Shaping a nanobody against deoxycytidylate deaminase

A site that mixes positive charges with hydrophobic side chains poses a problem: a binder must cover the nonpolar surface without stranding charged groups away from water or a partner. This site on deoxycytidylate deaminase sets arginine and lysines among leucines, tyrosines and a proline, and the binder is a 120-residue nanobody. All structures and binding effects described here are computed predictions, not experimental findings.

Target sequence: MLSQTYMQIAYLIAKNSKCVSWKVGALIEKDGRIISTGFNGTPAGQVNCSCHAHKSGWLDDDGKMIPEKRPEHSAWSQKNEIHAELNAILFAARNGVSIEGASMWCTASPCPDCAKAIANSGIKHLYYCDTYDRNGGRDWADILDKADITVTRIPKALLTDLKGIDNG

Starting nanobody: ELQLVESGGGLVQAGGSLTVSCAASGDLDDSYILGWSRQAPGKERELVAEIDSSGGTWYADTVKGRFTISRDNAKNTLYLQMNSLKPEDTAMYYCAATQYEGFRPLEEHWGQGTQVTVSG

Residues are numbered sequentially along each chain, with no antibody numbering scheme. In the binder's CDR2 loop, E50 and D52 form salt bridges with target R153, on a strand, while binder W58 lies against target P155 and L158. In CDR3, binder Y100 and G102 meet target K156, and binder F103 nestles among target Y11, K156, L159, L162, I165 and N167. Each step applies several swaps to the template, the best design so far.

Step 1, S54W+G56R+W58P+F103R, is expected to reduce affinity sharply. In the template, binder S54 hydrogen-bonds to target Y128 and R138, while binder W58 and F103 cover nonpolar surface. The variant cannot be placed reliably, so its contacts are unknown, but trading those two aromatic side chains for proline and a charge is a plausible cost.

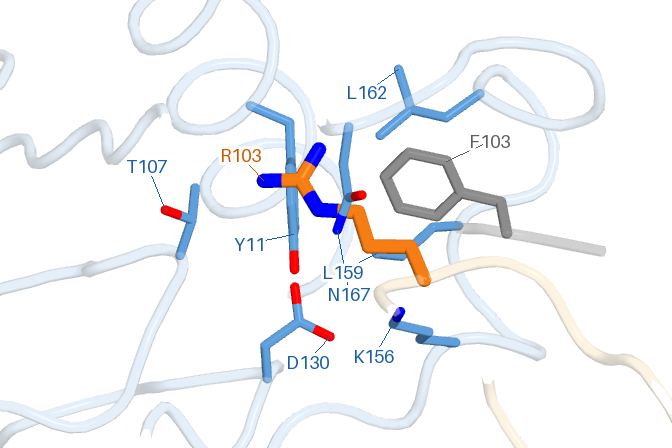
F103R is overlaid on the template's pose near target Y11, K156, L159 and L162, with the old side chain gray, the new one orange and target residues blue. In every panel, a dashed line is a polar contact in that particular model; a bond that most other predictions lack is treated as absent in the text.

Step 2 makes S54R+W58Y+F103L, and the result is far less likely to bind, by the model. Binder positions 58 and 103 keep their ability to pack but shrink, and a small hydrogen-bonding residue at 54 becomes long and cationic. No dependable pose emerges to show which change matters.

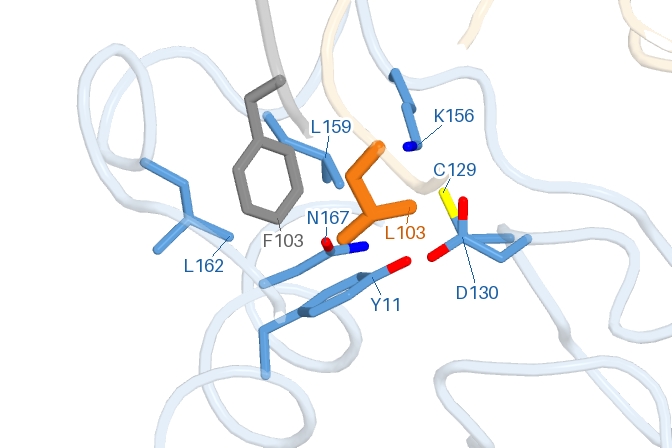
F103L is laid onto the template's pose among target Y11, K156, L159 and L162.

In step 3, S53D+S54F+G55W+G102D is expected to give a weaker binder. Binder residues 53 to 55 sit beside target R138, and the backbone of binder G102 bonds to target K156. Large rings might crowd the CDR2 turn, and losing glycines might restrict both loops, though the new pose is too uncertain to tell.

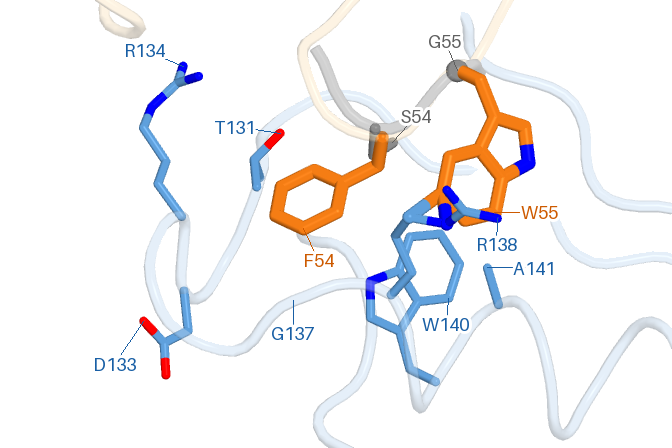
S54F+G55W is shown with target T131, D133, R134 and R138.

Step 4, S53I+G102D+F103R, is expected to yield a much weaker binder. It puts neighbouring charges into CDR3, one replacing the phenyl ring that lay against target Y11, L159 and L162. Burying charge there would probably be costly, although the variant has no trustworthy placement.

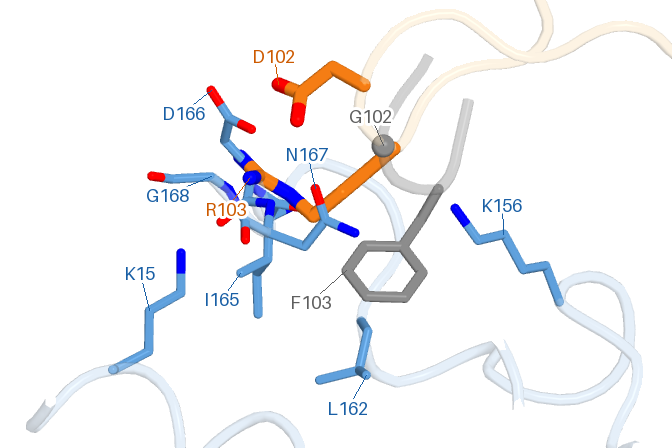
F103R+G102D is superimposed on the template's pose near target K15, K156, L162 and N167.

With E50F+S53D+G55D+Y100F, step 5 is expected to reduce affinity greatly. Phenylalanine at binder position 50 cannot keep the salt bridge to target R153. That is one reasonable explanation, but the complex is unresolved and the other swaps may contribute.

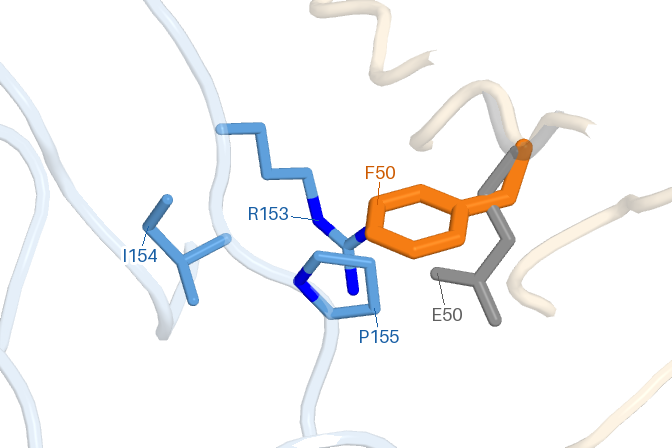
E50F is placed on the template's pose beside target R153, I154 and P155.

Step 6 makes S54R+G55A+F103L, which is expected to enhance affinity greatly, and this design becomes the template. The pose shifts. Binder R54 exchanges the serine's hydrogen bonds for bonds to the backbone of target T131 and Y132, and lies along target W22, T131 and R134 despite the like charge of R134. Binder L103 covers target Q8, Y11, K156 and L159, while binder A55 has no lasting contact. Elsewhere, binder E50 gains a bond to the backbone of target K156, and framework L47 of the binder reaches target L158, though binder D52 loses its bond to target Y128.

Step 2 shared S54R and F103L, so the different outcome lies in adding G55A, keeping W58, or both. The contacts do not settle which.

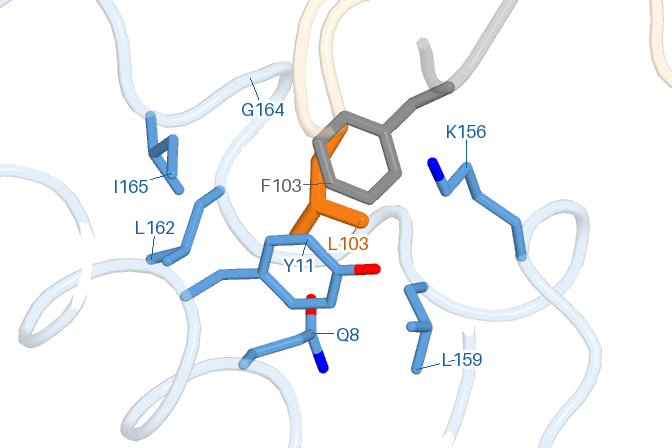
F103L is shown among target Q8, Y11, K156 and L159.

Step 7, R54Y+E101I+R104Y, leaves the nanobody far less likely to bind, by the model. Binder Y54 touches target T131 and D133 and bonds through its backbone to target R138, but lacks the arginine's bonds to the target backbone. Neither new CDR3 residue finds a steady partner, and contacts recently gained with target K156 and L158 disappear. These losses may together explain the decline.

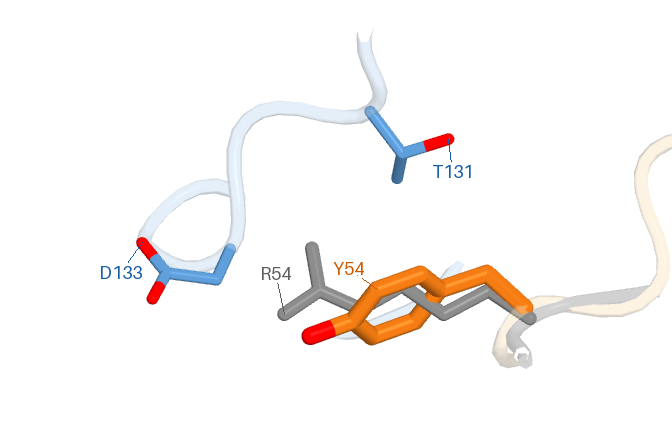
R54Y appears beside target T131 and D133, with the old binder laid onto the new pose.

In step 8, E50D+W58Y+G102W+R104E is expected to give a stronger binder, and all four swaps pass into the template. Binder W102 keeps the glycine's backbone bond to target K156 and spreads its indole over target Y11, K15, L162 and N167. Where binder R104 only grazed target D166, E104 rests against target K163 and bonds to the backbone of G164. The added surface, and an acid beside a lysine, probably help, though no swap is tested alone.

The shorter binder D50 retains the salt bridge to target R153 but gives up the glutamate's other contacts, and binder Y58 covers target P155 and L158 as tryptophan did. Binder Y100 gains a bond to the backbone of target A157, while binder R54 now simply leans on target T131.

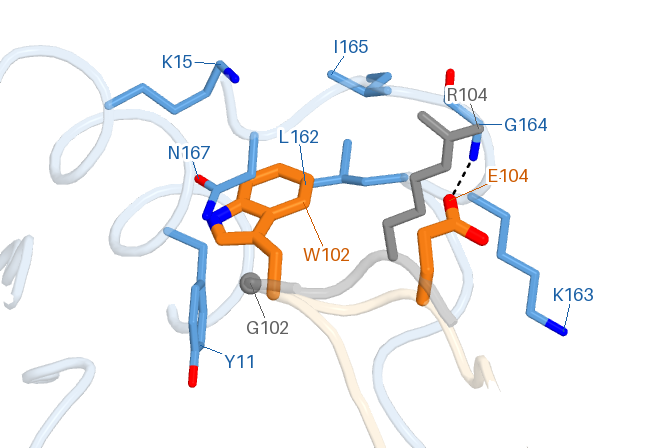
G102W+R104E is shown with target Y11, K15, L162, K163, G164 and N167.

Step 9, I33A+G56D+L103E+E104M, is expected to reduce affinity substantially. The pose moves, and binder E103 pairs with target K23, away from the largely nonpolar patch that leucine occupied. Binder D56 also gains a salt bridge, to target R138, but binder positions 100, 102 and 104 lose their hydrogen bonds. New ion pairs apparently do not repay the disturbance to CDR3.

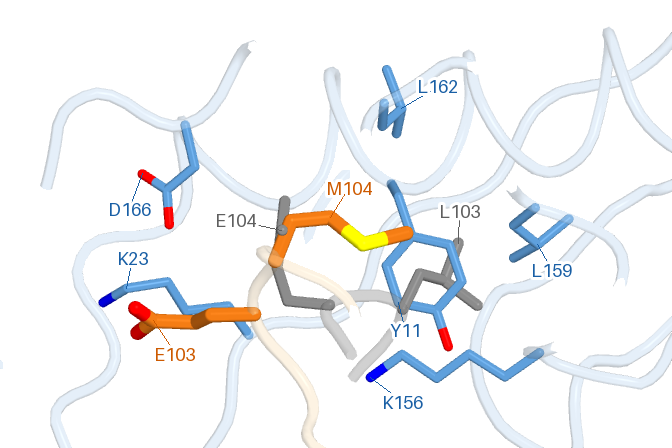
L103E+E104M appears near target Y11, K23, L159 and L162, with the old binder laid onto the new pose.

Step 10, S53R+A55G+T57I, is expected to leave affinity about the same, and the template is kept. Binder positions 53 and 55 have no persistent contact before or after, and 57 only brushes target R153. Side chains so peripheral seem to matter little here.

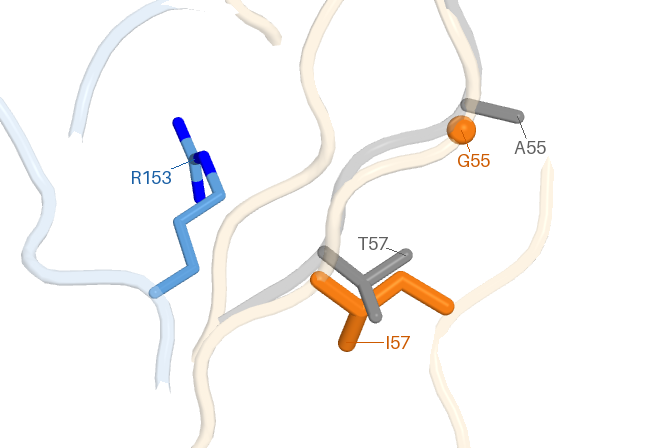
T57I+A55G is shown with target R153.

Step 11 introduces D50M+R54V+G56W+Y100Q and is expected to produce a far weaker binder. Methionine removes a charge partner of target R153, and glutamine replaces the ring that lay against target K156. Either could hurt, as could the changes at binder 54 and 56, but no reliable pose separates them.

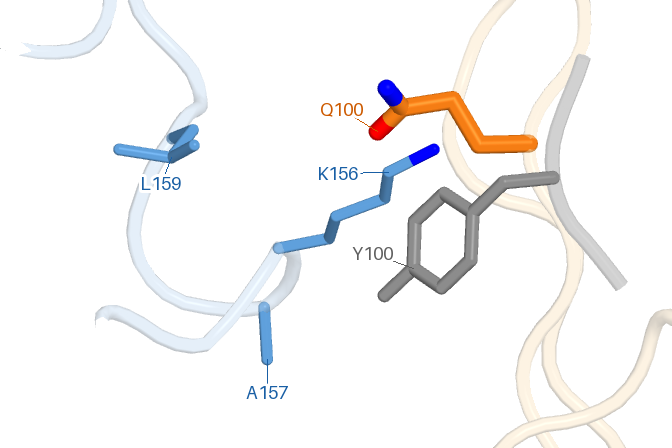
Y100Q is overlaid on the template's pose near target K156, A157 and L159.

After Y58R+L103F+E104M in step 12, binding is much less likely, by the model. Arginine brings charge to where binder Y58 covered target P155 and L158, and methionine removes the acid beside target K163. Phenylalanine fitted at binder 103 in the starting design but might compete for space with W102. Without a credible pose, these remain conjectures.

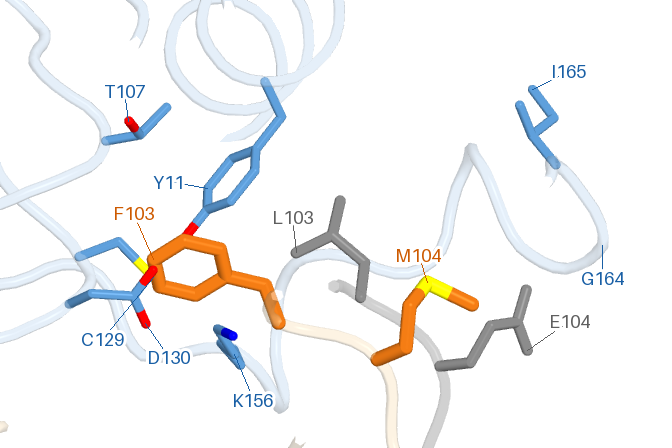
L103F+E104M is laid onto the template's pose near target Y11, K156, G164 and I165.

Step 13, R54F+Y58I+E104D, is expected to reduce affinity markedly. Isoleucine lacks the flat face that binder Y58 offers target P155, aspartate may be too short to reach target G164, and phenylalanine puts a nonpolar ring by target T131. The variant's own contacts cannot be assigned.

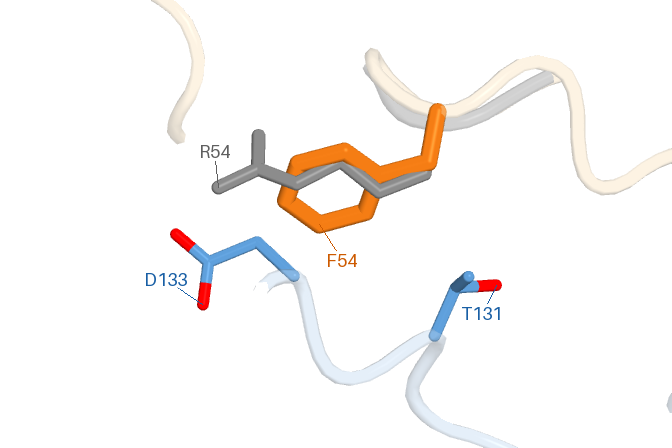
R54F is superimposed on the template's pose beside target T131 and D133.

The step 14 variant, Y58D+Y100W+L103V, is expected to be a much weaker binder. Aspartate seems a poor match for target P155 and L158, and the other swaps resize two side chains that touch target K156. With the placement uncertain, no single cause can be identified.

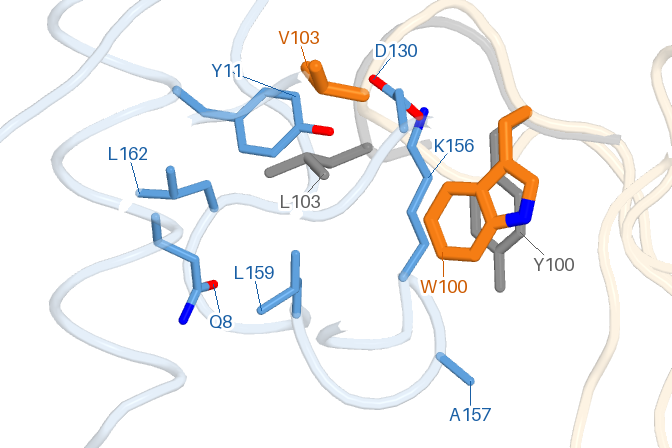
L103V+Y100W is placed on the template's pose among target Y11, K156, A157 and L159.

Step 15 brings D52R+R54N+Y100V, making the design far less likely to bind, by the model. Binder D52 had bonded to target T131 and paired with target R153, which an arginine would probably repel. Valine also removes the aromatic cover from target K156. No convincing pose is available to check either idea.

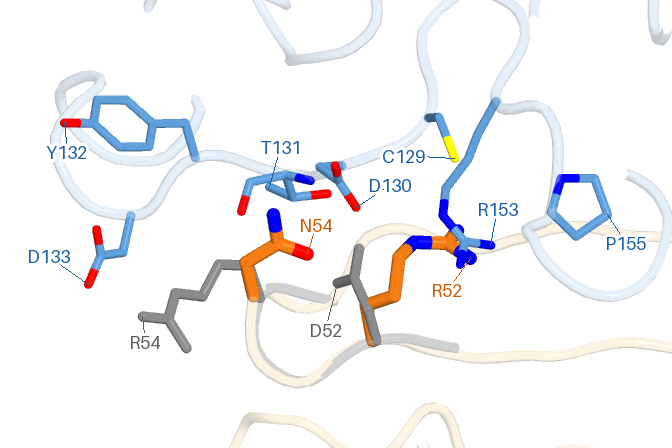
D52R+R54N is overlaid on the template's pose near target T131, Y132, D133 and R153.

In step 16, D50E+D52L+L103V is expected to reduce affinity steeply. Binder E50 still pairs with target R153, but binder L52 merely rests against that arginine, losing both the salt bridge and the bond to target T131. Binder V103 keeps target Y11, L159 and L162 but no longer reaches K156, and binder R54 leaves target T131. The weakened polar network is a likely cause, perhaps compounded by the shorter valine.

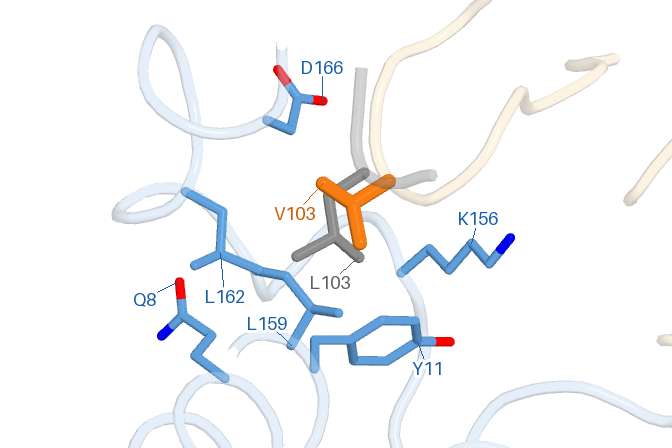
L103V is shown among target Y11, K156, L159 and L162.

Step 17, T57E+Y100E+W102Q, is expected to give a far weaker binder. Flexible polar side chains replace the CDR3 rings that covered target K156 and the surface around target Y11, K15 and L162. Lost packing is a sensible inference, though the variant cannot be positioned with confidence.

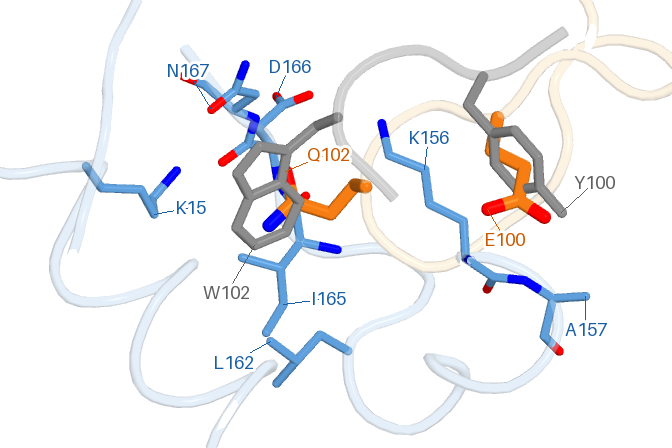
W102Q+Y100E is laid onto the template's pose near target K15, K156, A157 and L162.

The best design overall is the template from step 8, carrying E50D+S54R+G55A+W58Y+G102W+F103L+R104E. It is expected to be a much stronger binder than the starting nanobody, and its interface is predicted with moderate confidence.

Final nanobody: ELQLVESGGGLVQAGGSLTVSCAASGDLDDSYILGWSRQAPGKERELVADIDSRAGTYYADTVKGRFTISRDNAKNTLYLQMNSLKPEDTAMYYCAATQYEWLEPLEEHWGQGTQVTVSG

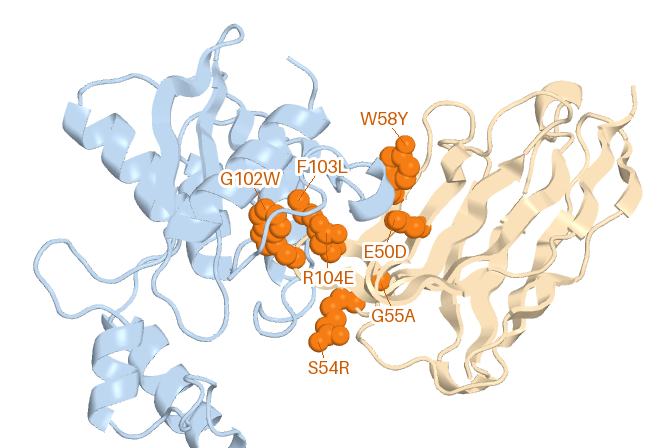
The final complex shows the target in pale blue and the binder in pale orange, with side chains that differ from the start as orange spheres.

Against this target, the predictions favor acids at binder positions 50 and 52 to pair with target R153, with aspartate or glutamate able to serve at 50. They favor an aromatic residue at binder 58, working with framework L47, over target P155 and L158. Arginine at binder 54, beside target T131, appears in both improved designs, although its own contribution is never isolated.

In CDR3, the predictions favor tyrosine at 100 against target K156, tryptophan at 102 across target Y11, K15 and L162, leucine at 103 on the patch around target L159, and glutamate at 104 beside target K163 and G164. Binder positions 53, 55 and 57 appear more tolerant in the final pose. The predictions disfavor designs that remove either acid facing target R153, put charge at binder 58 or 103, or strip the rings from binder 100 and 102. Because every swap arrives with others, these preferences apply most safely in combination.